Nanobody substitutions against a DUF5618 domain-containing protein

A tyrosine stood out on the helical face of the target, a DUF5618 domain-containing protein from Tannerella sp. oral taxon 808. Together with a neighboring phenylalanine, it offered an aromatic patch bordered by lysines and glutamates. The binder was a 120-residue nanobody. All structures and outcomes here were computed rather than measured, so every binding effect is a prediction.

Target sequence: MTKVQDNPIKEAERYLENSRQILSEKAGKDGDYYDDPKYVRMAGRVAWQGVRAALDGLPEVKAKRKMRRQVRFEDYMEAVTQCDPKMSKPLFYTHETLQKVLIGDGNLSCGMVESGMNQAKEVIDWADREYRKQHP

Starting nanobody: QVQLQESGGGLVQPGGSLRLSCAASGSIFGLLAKGWYRQTPGNQRELVATIYSWGTTEYADSLKGRFTISRENAENTVYLQMNSLKPEDTAIYYCKYNLLGPFGKEYNYWGQGTQVTVSS

Predicted starting complex, target first:
Amino acid sequence: MTKVQDNPIKEAERYLENSRQILSEKAGKDGDYYDDPKYVRMAGRVAWQGVRAALDGLPEVKAKRKMRRQVRFEDYMEAVTQCDPKMSKPLFYTHETLQKVLIGDGNLSCGMVESGMNQAKEVIDWADREYRKQHP
Amino acid sequence: QVQLQESGGGLVQPGGSLRLSCAASGSIFGLLAKGWYRQTPGNQRELVATIYSWGTTEYADSLKGRFTISRENAENTVYLQMNSLKPEDTAIYYCKYNLLGPFGKEYNYWGQGTQVTVSS
């Protein structure tokens, strides 16, 4: 009998979809700009929760959590870089954009916000592929 | 815009030590890495050491063990400790900041350089 488990990738995708819904339904939009920075900041926080959910499912990240320390961004970078060095820049960019541009600034530029959201999805998709390698 | 200022160069005898410093001013987004390069006349700049924002370091193979890169997060400063200096280490040393900007585009900023001369 197969044990049913939460799928961290499904959870991550739900967070990312919720983040996009906040932008489309609540932030408002005038041309290439959102109207309300409060919802841009909220979308950033929710998107980052999604990225964390995906990364937390990786063995390299779980090992750091078992050491009883908070999993910090530097820990995510170390784990991801060890797993696949090509992902260092995508994850770094995702973090800088979500934390500083969305969460920090509430930046209203649709282009900048979508760049961060798209990179977050690429990180989640990468984590999905890594998860599948470990659970064939 | 990022502006970099190196300091700490000079004349030193073989076997001596120097510590280079590089301070950054200006608005910094997406600071991926800080590093040191060096250049002798007629040659391209060569890597000495890099420290990434998450703490990982890289060194040129020939310099590992003699040179140490470090940073001061609060002051946005990077250091290069150079020990057991040899005449071959004589060069202009340049600070480099590597930024990852909007849409993932990389930008490199260089300091003006500081001369290190190792001579009897």

Residues are numbered sequentially along each chain, without an antibody numbering scheme. In the starting model, the binder's CDR1 rested F29 against target E96, K100 and V101, and L32 against target K89 and F92. From CDR2, S53 met target F92, while W54 covered target E74, M77, S88 and F92. In CDR3, L100 lay against target K89, F92 and the tyrosine, Y93. Binder P102 and F103 reached toward target M112 and S115, and binder E106 formed a salt bridge with target K89. Each round was built on and compared with the working design, the best one up to that point.

Once F29->S + N98->F + P102->L was introduced in round 1, the predicted interaction weakened sharply. Binder F29 had covered target E96, K100 and V101, P102 had touched target M112, and N98 had no steady partner. The variant could not be placed reliably on the target, so its new contacts were unknown. Serine gave up a broad nonpolar surface and leucine removed proline's backbone restraint, but neither could be singled out. The starting sequence remained the working design.

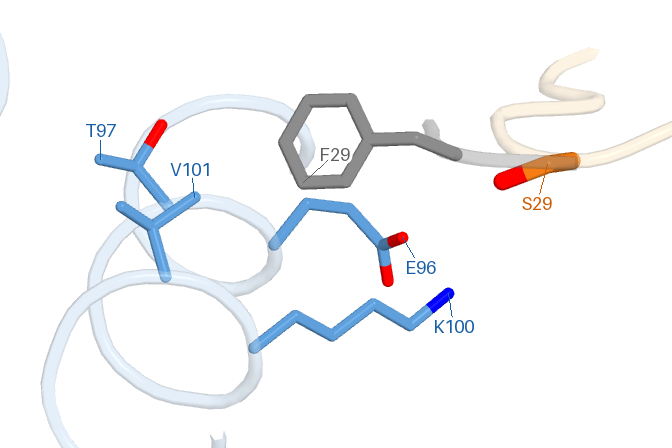
F29->S near target E96, T97, K100 and V101, with the old side chain in gray, the new one in orange and target residues in blue. The close-ups each come from a single predicted structure, whose polar contacts are dashed; the discussion ignores those that don't recur across predictions.

Round 2 tested N98->L alone, and predicted binding was greatly diminished. The asparagine, at the base of CDR3, had made no lasting contact with the target, and the leucine variant had no dependable bound model. Contacts did not explain the loss, although an indirect effect on the loop's shape was possible. The substitution was set aside.

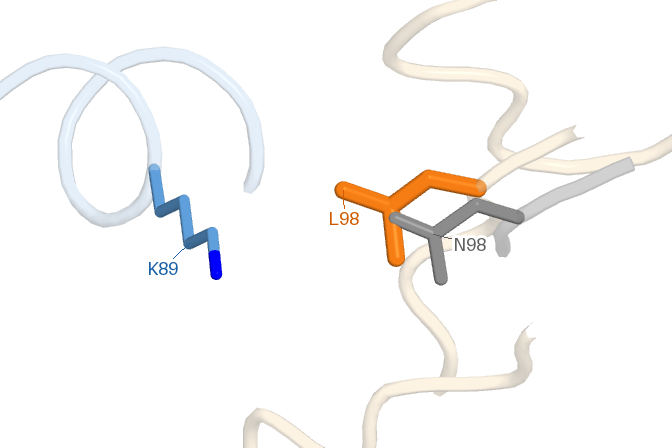
N98->L, shown with target K89.

In round 3, L31->I + G101->H + F103->Y rendered the binder less sticky toward the target in the prediction. Binder L31 had only grazed target F92 and E96, and G101 had grazed Y93. F103 had lain against target G111 and S115, with its backbone hydrogen-bonded to Y93. No trustworthy arrangement emerged for the variant. A histidine in place of glycine or an added hydroxyl on the ring might have crowded the loop tip, but the effects were not separable. None of these was kept.

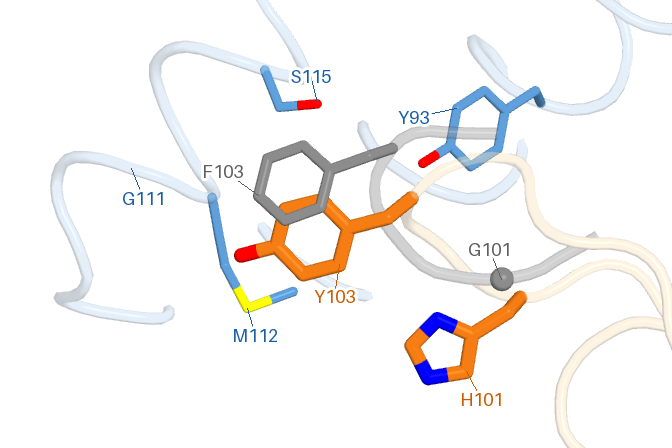
F103->Y and G101->H near target Y93, G111, M112 and S115.

F29->L, in round 4, was expected to weaken the complex greatly. Leucine kept the position nonpolar, yet the model no longer settled on a binding mode. In the starting arrangement, the flat ring may have covered target V101 and the hydrocarbon stems of E96 and K100 in a way that a branched side chain could not. The working design was unchanged.

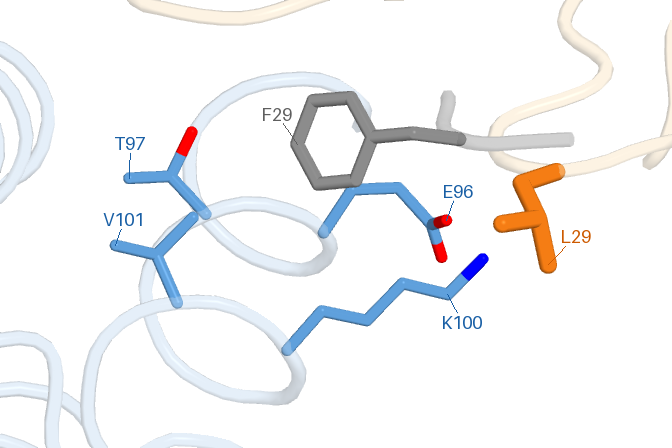
F29->L beside target E96, T97, K100 and V101.

With F103->L in round 5, the modeled interaction weakened. The backbone hydrogen bond to target Y93 did not in principle require phenylalanine, but the variant's placement was too uncertain to tell whether it survived. Small residues such as target G111 and S115 leave a shallow surface on a helix, which a ring plausibly covered better than leucine. F103 was retained.

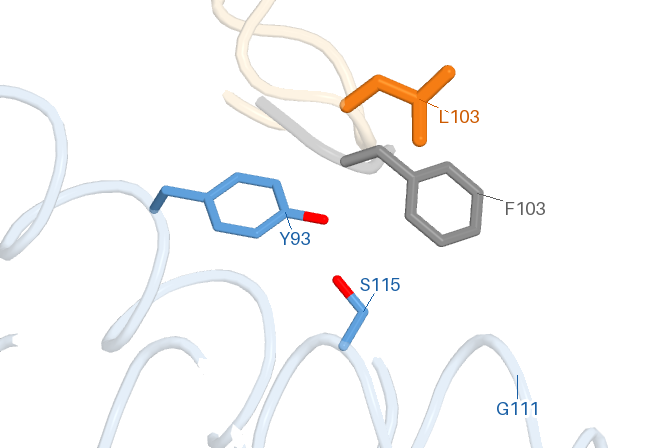
F103->L near target Y93, G111 and S115.

Round 6 combined L32->F + P102->L + G104->P, and predicted binding was greatly diminished. Binder L32 had sat against target K89 and F92, P102 against M112, and G104 lightly against Y93. No credible complex was obtained afterward. Removing one proline and putting another in place of a flexible glycine could have reshaped the CDR3 turn, though the round isolated no single cause. The set was dropped.

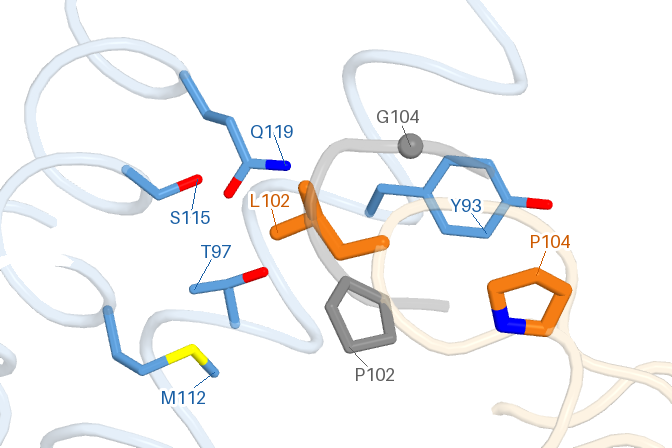
P102->L and G104->P near target Y93, T97, M112, S115 and Q119.

In round 7, F29->S + L31->K + N98->L made the binder far stickier toward the target in the prediction. Binder S29 traded the ring's nonpolar contacts for a hydrogen bond to target K100. K31 only brushed target F92, and L98, like the asparagine before it, had no steady partner. The wider interface also shifted. Binder S53 and W54 left target F92, W54 gained E78, and P102 gained E96 and T97. The backbone of binder F103 gave up target Y93 and now bonded to T97, with its ring against T97, V101, M112 and S115.

One reading was that shrinking residue 29 made room for CDR3 on the surface the old ring had occupied. However, F29->S had been part of a losing set, N98->L had lost alone, and L31->K had not been tested separately. The gain therefore belonged to the combination, which became the working design.

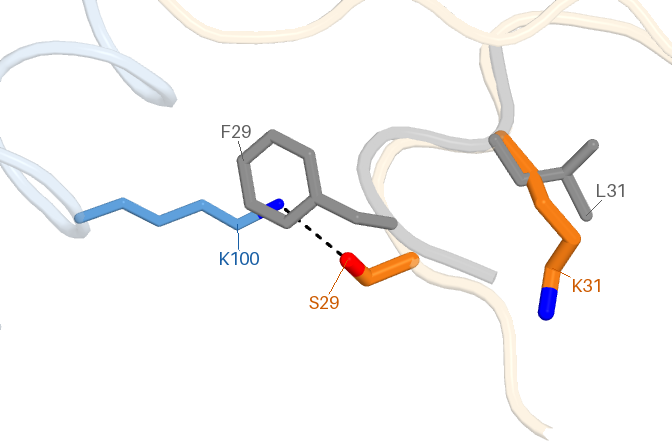
F29->S and L31->K with target K100, the old binder laid onto the new pose.

G101->Y, in round 8, was expected to weaken the complex greatly. The glycine had sat just within reach of target Y93 and E96, and the tyrosine variant could not be positioned with any certainty. Together with the earlier histidine variant, this suggested that the turn had little room for a ring, or needed backbone angles that favor glycine. G101 stayed.

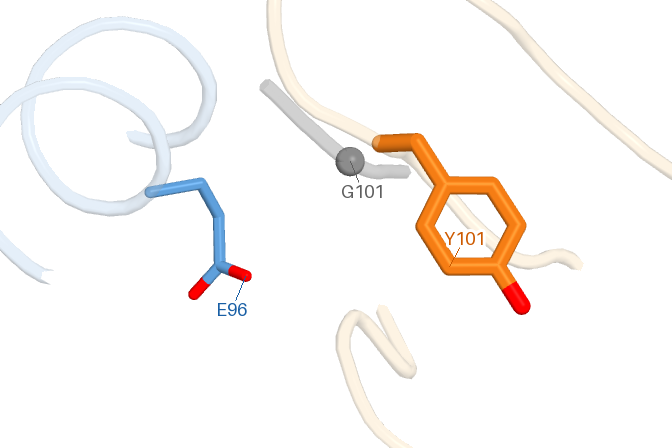
G101->Y beside target E96.

Once F103->Q was introduced in round 9, the predicted interaction weakened sharply. The ring had been nestled among target T97, V101, M112 and S115, whereas glutamine yielded no reliable bound structure. A flexible amide was probably a poor substitute against the nonpolar valine and methionine. The substitution was discarded.

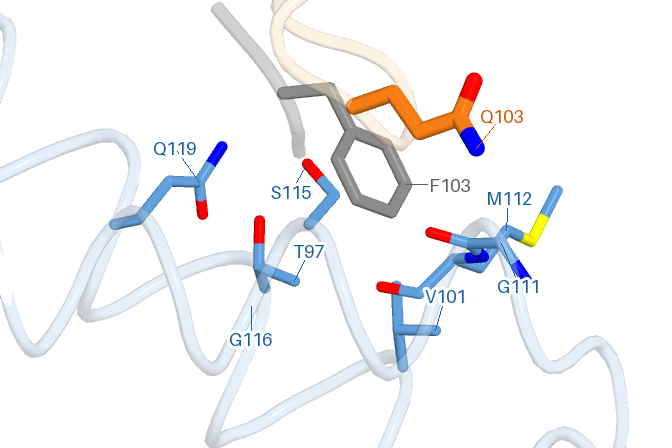
F103->Q among target T97, V101, M112, S115 and their neighbors.

Round 10 tested W54->L, and predicted binding was greatly diminished. The CDR2 tryptophan had spanned target E74, M77, E78, T81 and S88. The leucine variant's position on the target was unresolved, and its smaller side chain presumably could not cover so wide a patch. W54 was kept.

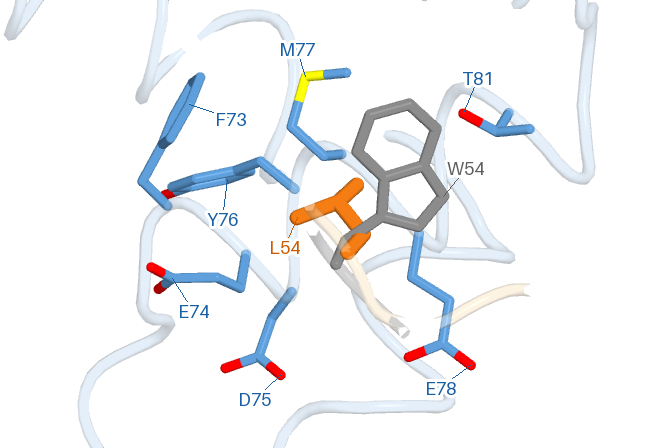
W54->L near target E74, M77, E78 and T81, the variant laid onto the earlier design's pose.

In round 11, L32->F rendered the binder stickier toward the target in the prediction. Phenylalanine kept leucine's contacts with target K89 and F92 and extended to S88. A larger, flat side chain likely fitted well between the lysine's stem and the target's ring. In CDR3, the G104 backbone and E106 both gained hydrogen bonds to target Y93, and E106 also leaned against it. The same substitution had been in the losing set of round 6, but here it stood alone and on a different background. It was carried into the working design.

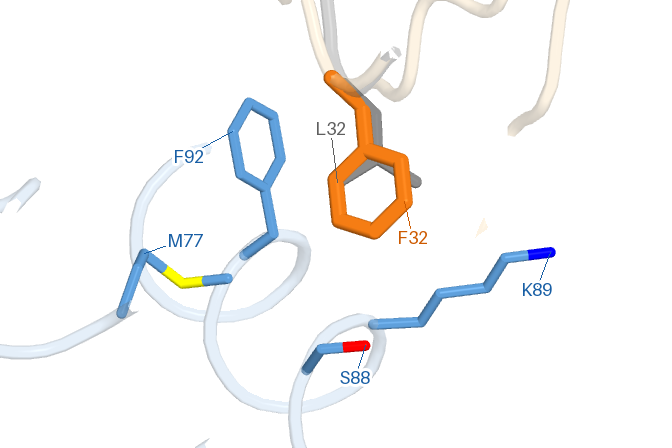
L32->F with target M77, S88, K89 and F92.

F103->R, in round 12, was expected to weaken the complex greatly. Arginine preserved the backbone hydrogen bond to target T97 and still reached M112 and S115, but lost the ring's packing against T97 and V101. Binder E106 also stopped leaning on target Y93. The backbone bond was evidently not enough, and this site appeared to prefer a nonpolar ring to a long charged chain. F103 again stayed.

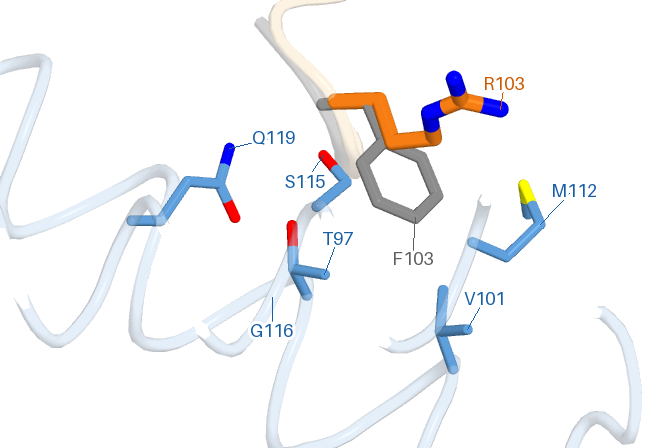
F103->R among target T97, V101, M112, S115, G116 and Q119.

With G30->H in round 13, the modeled interaction weakened. The CDR1 glycine had only skimmed target F92, E96 and K100. Histidine hydrogen-bonded to E96 and K100 and rested against the lysine, while binder S29 lost its own bond to K100. The added contacts brought no net benefit, perhaps because they displaced an existing one or cost the loop its glycine flexibility. The substitution was not adopted.

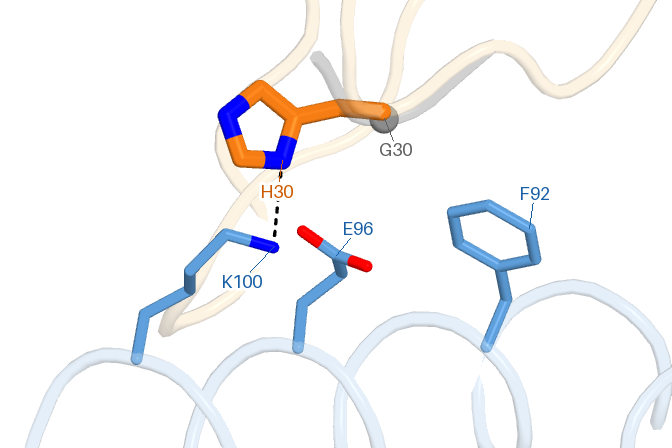
G30->H near target F92, E96 and K100.

Round 14 combined K34->M + P102->L + F103->L, and predicted binding was diminished. Binder residue 34 had no steady target contact in either form. Proline 102 had by now been lying against target E96, T97, K100 and V101, whereas leucine met V101 and M112. L103 lost the bond to T97 and merely grazed S115 and Q119. Binder L100 came off target Y93, and the hydrogen bonds to it from G104 and E106 vanished. CDR3 appeared to have loosened, although no one substitution could be blamed. The working design stood.

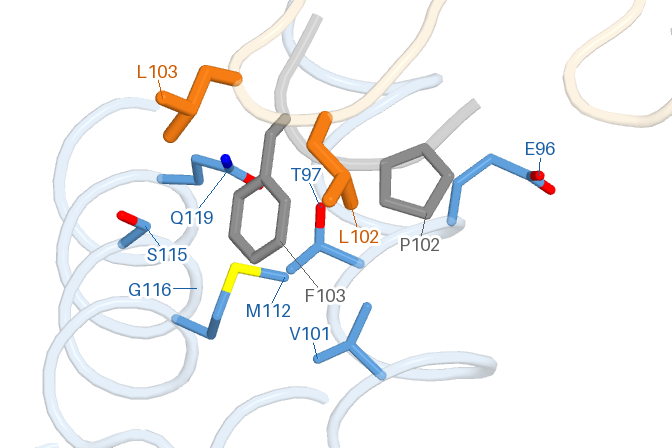
F103->L and P102->L near target E96, T97, V101, M112, S115 and Q119.

In round 15, K105->V left the binder about as sticky toward the target as before in the prediction. The lysine had been at the fringe of target Y93, and valine made no steady contact, consistent with a peripheral position. Binder G104 and E106 lost their contacts with Y93 at no clear cost, which suggested that these were dispensable. With no gain, K105 was retained.

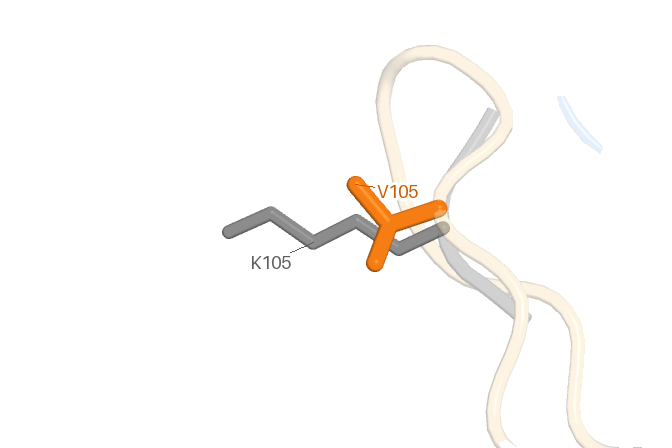
K105->V, with no target residue close enough to be drawn.

S29->D + G30->S + P102->D, in round 16, was expected to weaken the complex greatly. Binder D29 formed a salt bridge with target K100 in place of serine's hydrogen bond, and S30 bonded to E96 and K100. D102 kept target T97 and V101 but lost E96 and K100, and binder G104 and E106 lost their hold on Y93. Placing a carboxylate against a valine and near a glutamate may have outweighed the new polar bonds, but the substitutions were not tested separately. They were not carried forward.

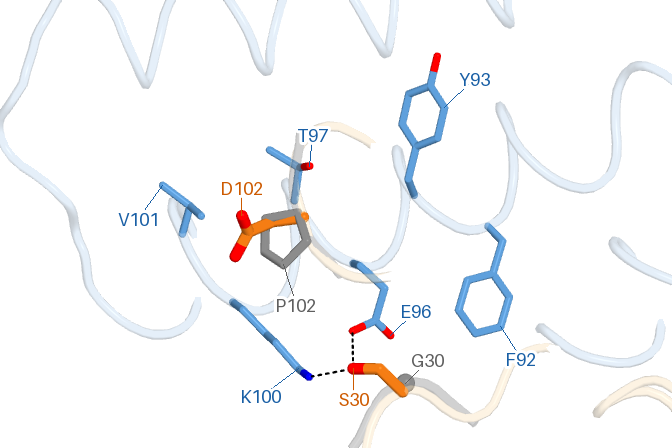
P102->D and G30->S near target F92, Y93, E96, T97, K100 and V101.

The best design overall was the one from round 11, carrying F29->S + L31->K + L32->F + N98->L. It was predicted to bind far better than the start, with a confidently modeled interface.

Final nanobody: QVQLQESGGGLVQPGGSLRLSCAASGSISGKFAKGWYRQTPGNQRELVATIYSWGTTEYADSLKGRFTISRENAENTVYLQMNSLKPEDTAIYYCKYLLLGPFGKEYNYWGQGTQVTVSS

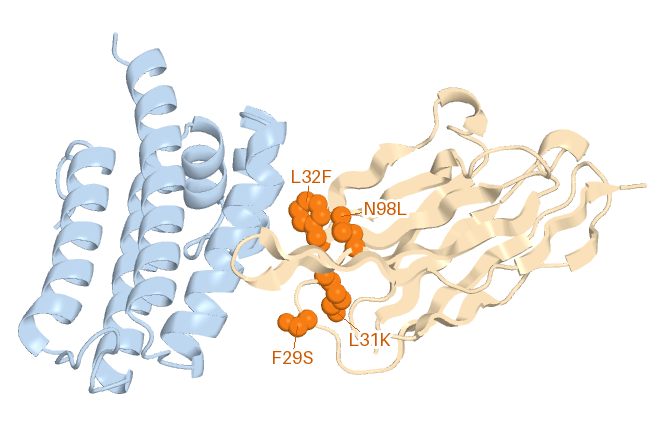
The whole final complex, with the target in pale blue, the binder in pale orange and the side chains that differ from the start as orange spheres.

Against this target, the predictions favored aromatic side chains at the main anchors: binder F32 against target S88, K89 and F92, W54 across the patch around M77, and F103 among T97, V101, M112 and S115. They favored keeping the CDR3 turn intact, with nonpolar L100 beside target Y93, glycine at 101 and proline at 102, though proline was only ever replaced alongside other changes. A small polar S29 facing target K100 was favored in the company of K31 and L98. Binder E106 supplied a salt bridge to target K89, while its bond to Y93 and that of G104 seemed secondary. The predictions disfavored leucine at the aromatic anchors, polar or charged side chains at 103, and bulky replacements for glycine at 30 or 101. Extra hydrogen bonds or salt bridges around target E96 and K100 did not by themselves signal stronger predicted binding.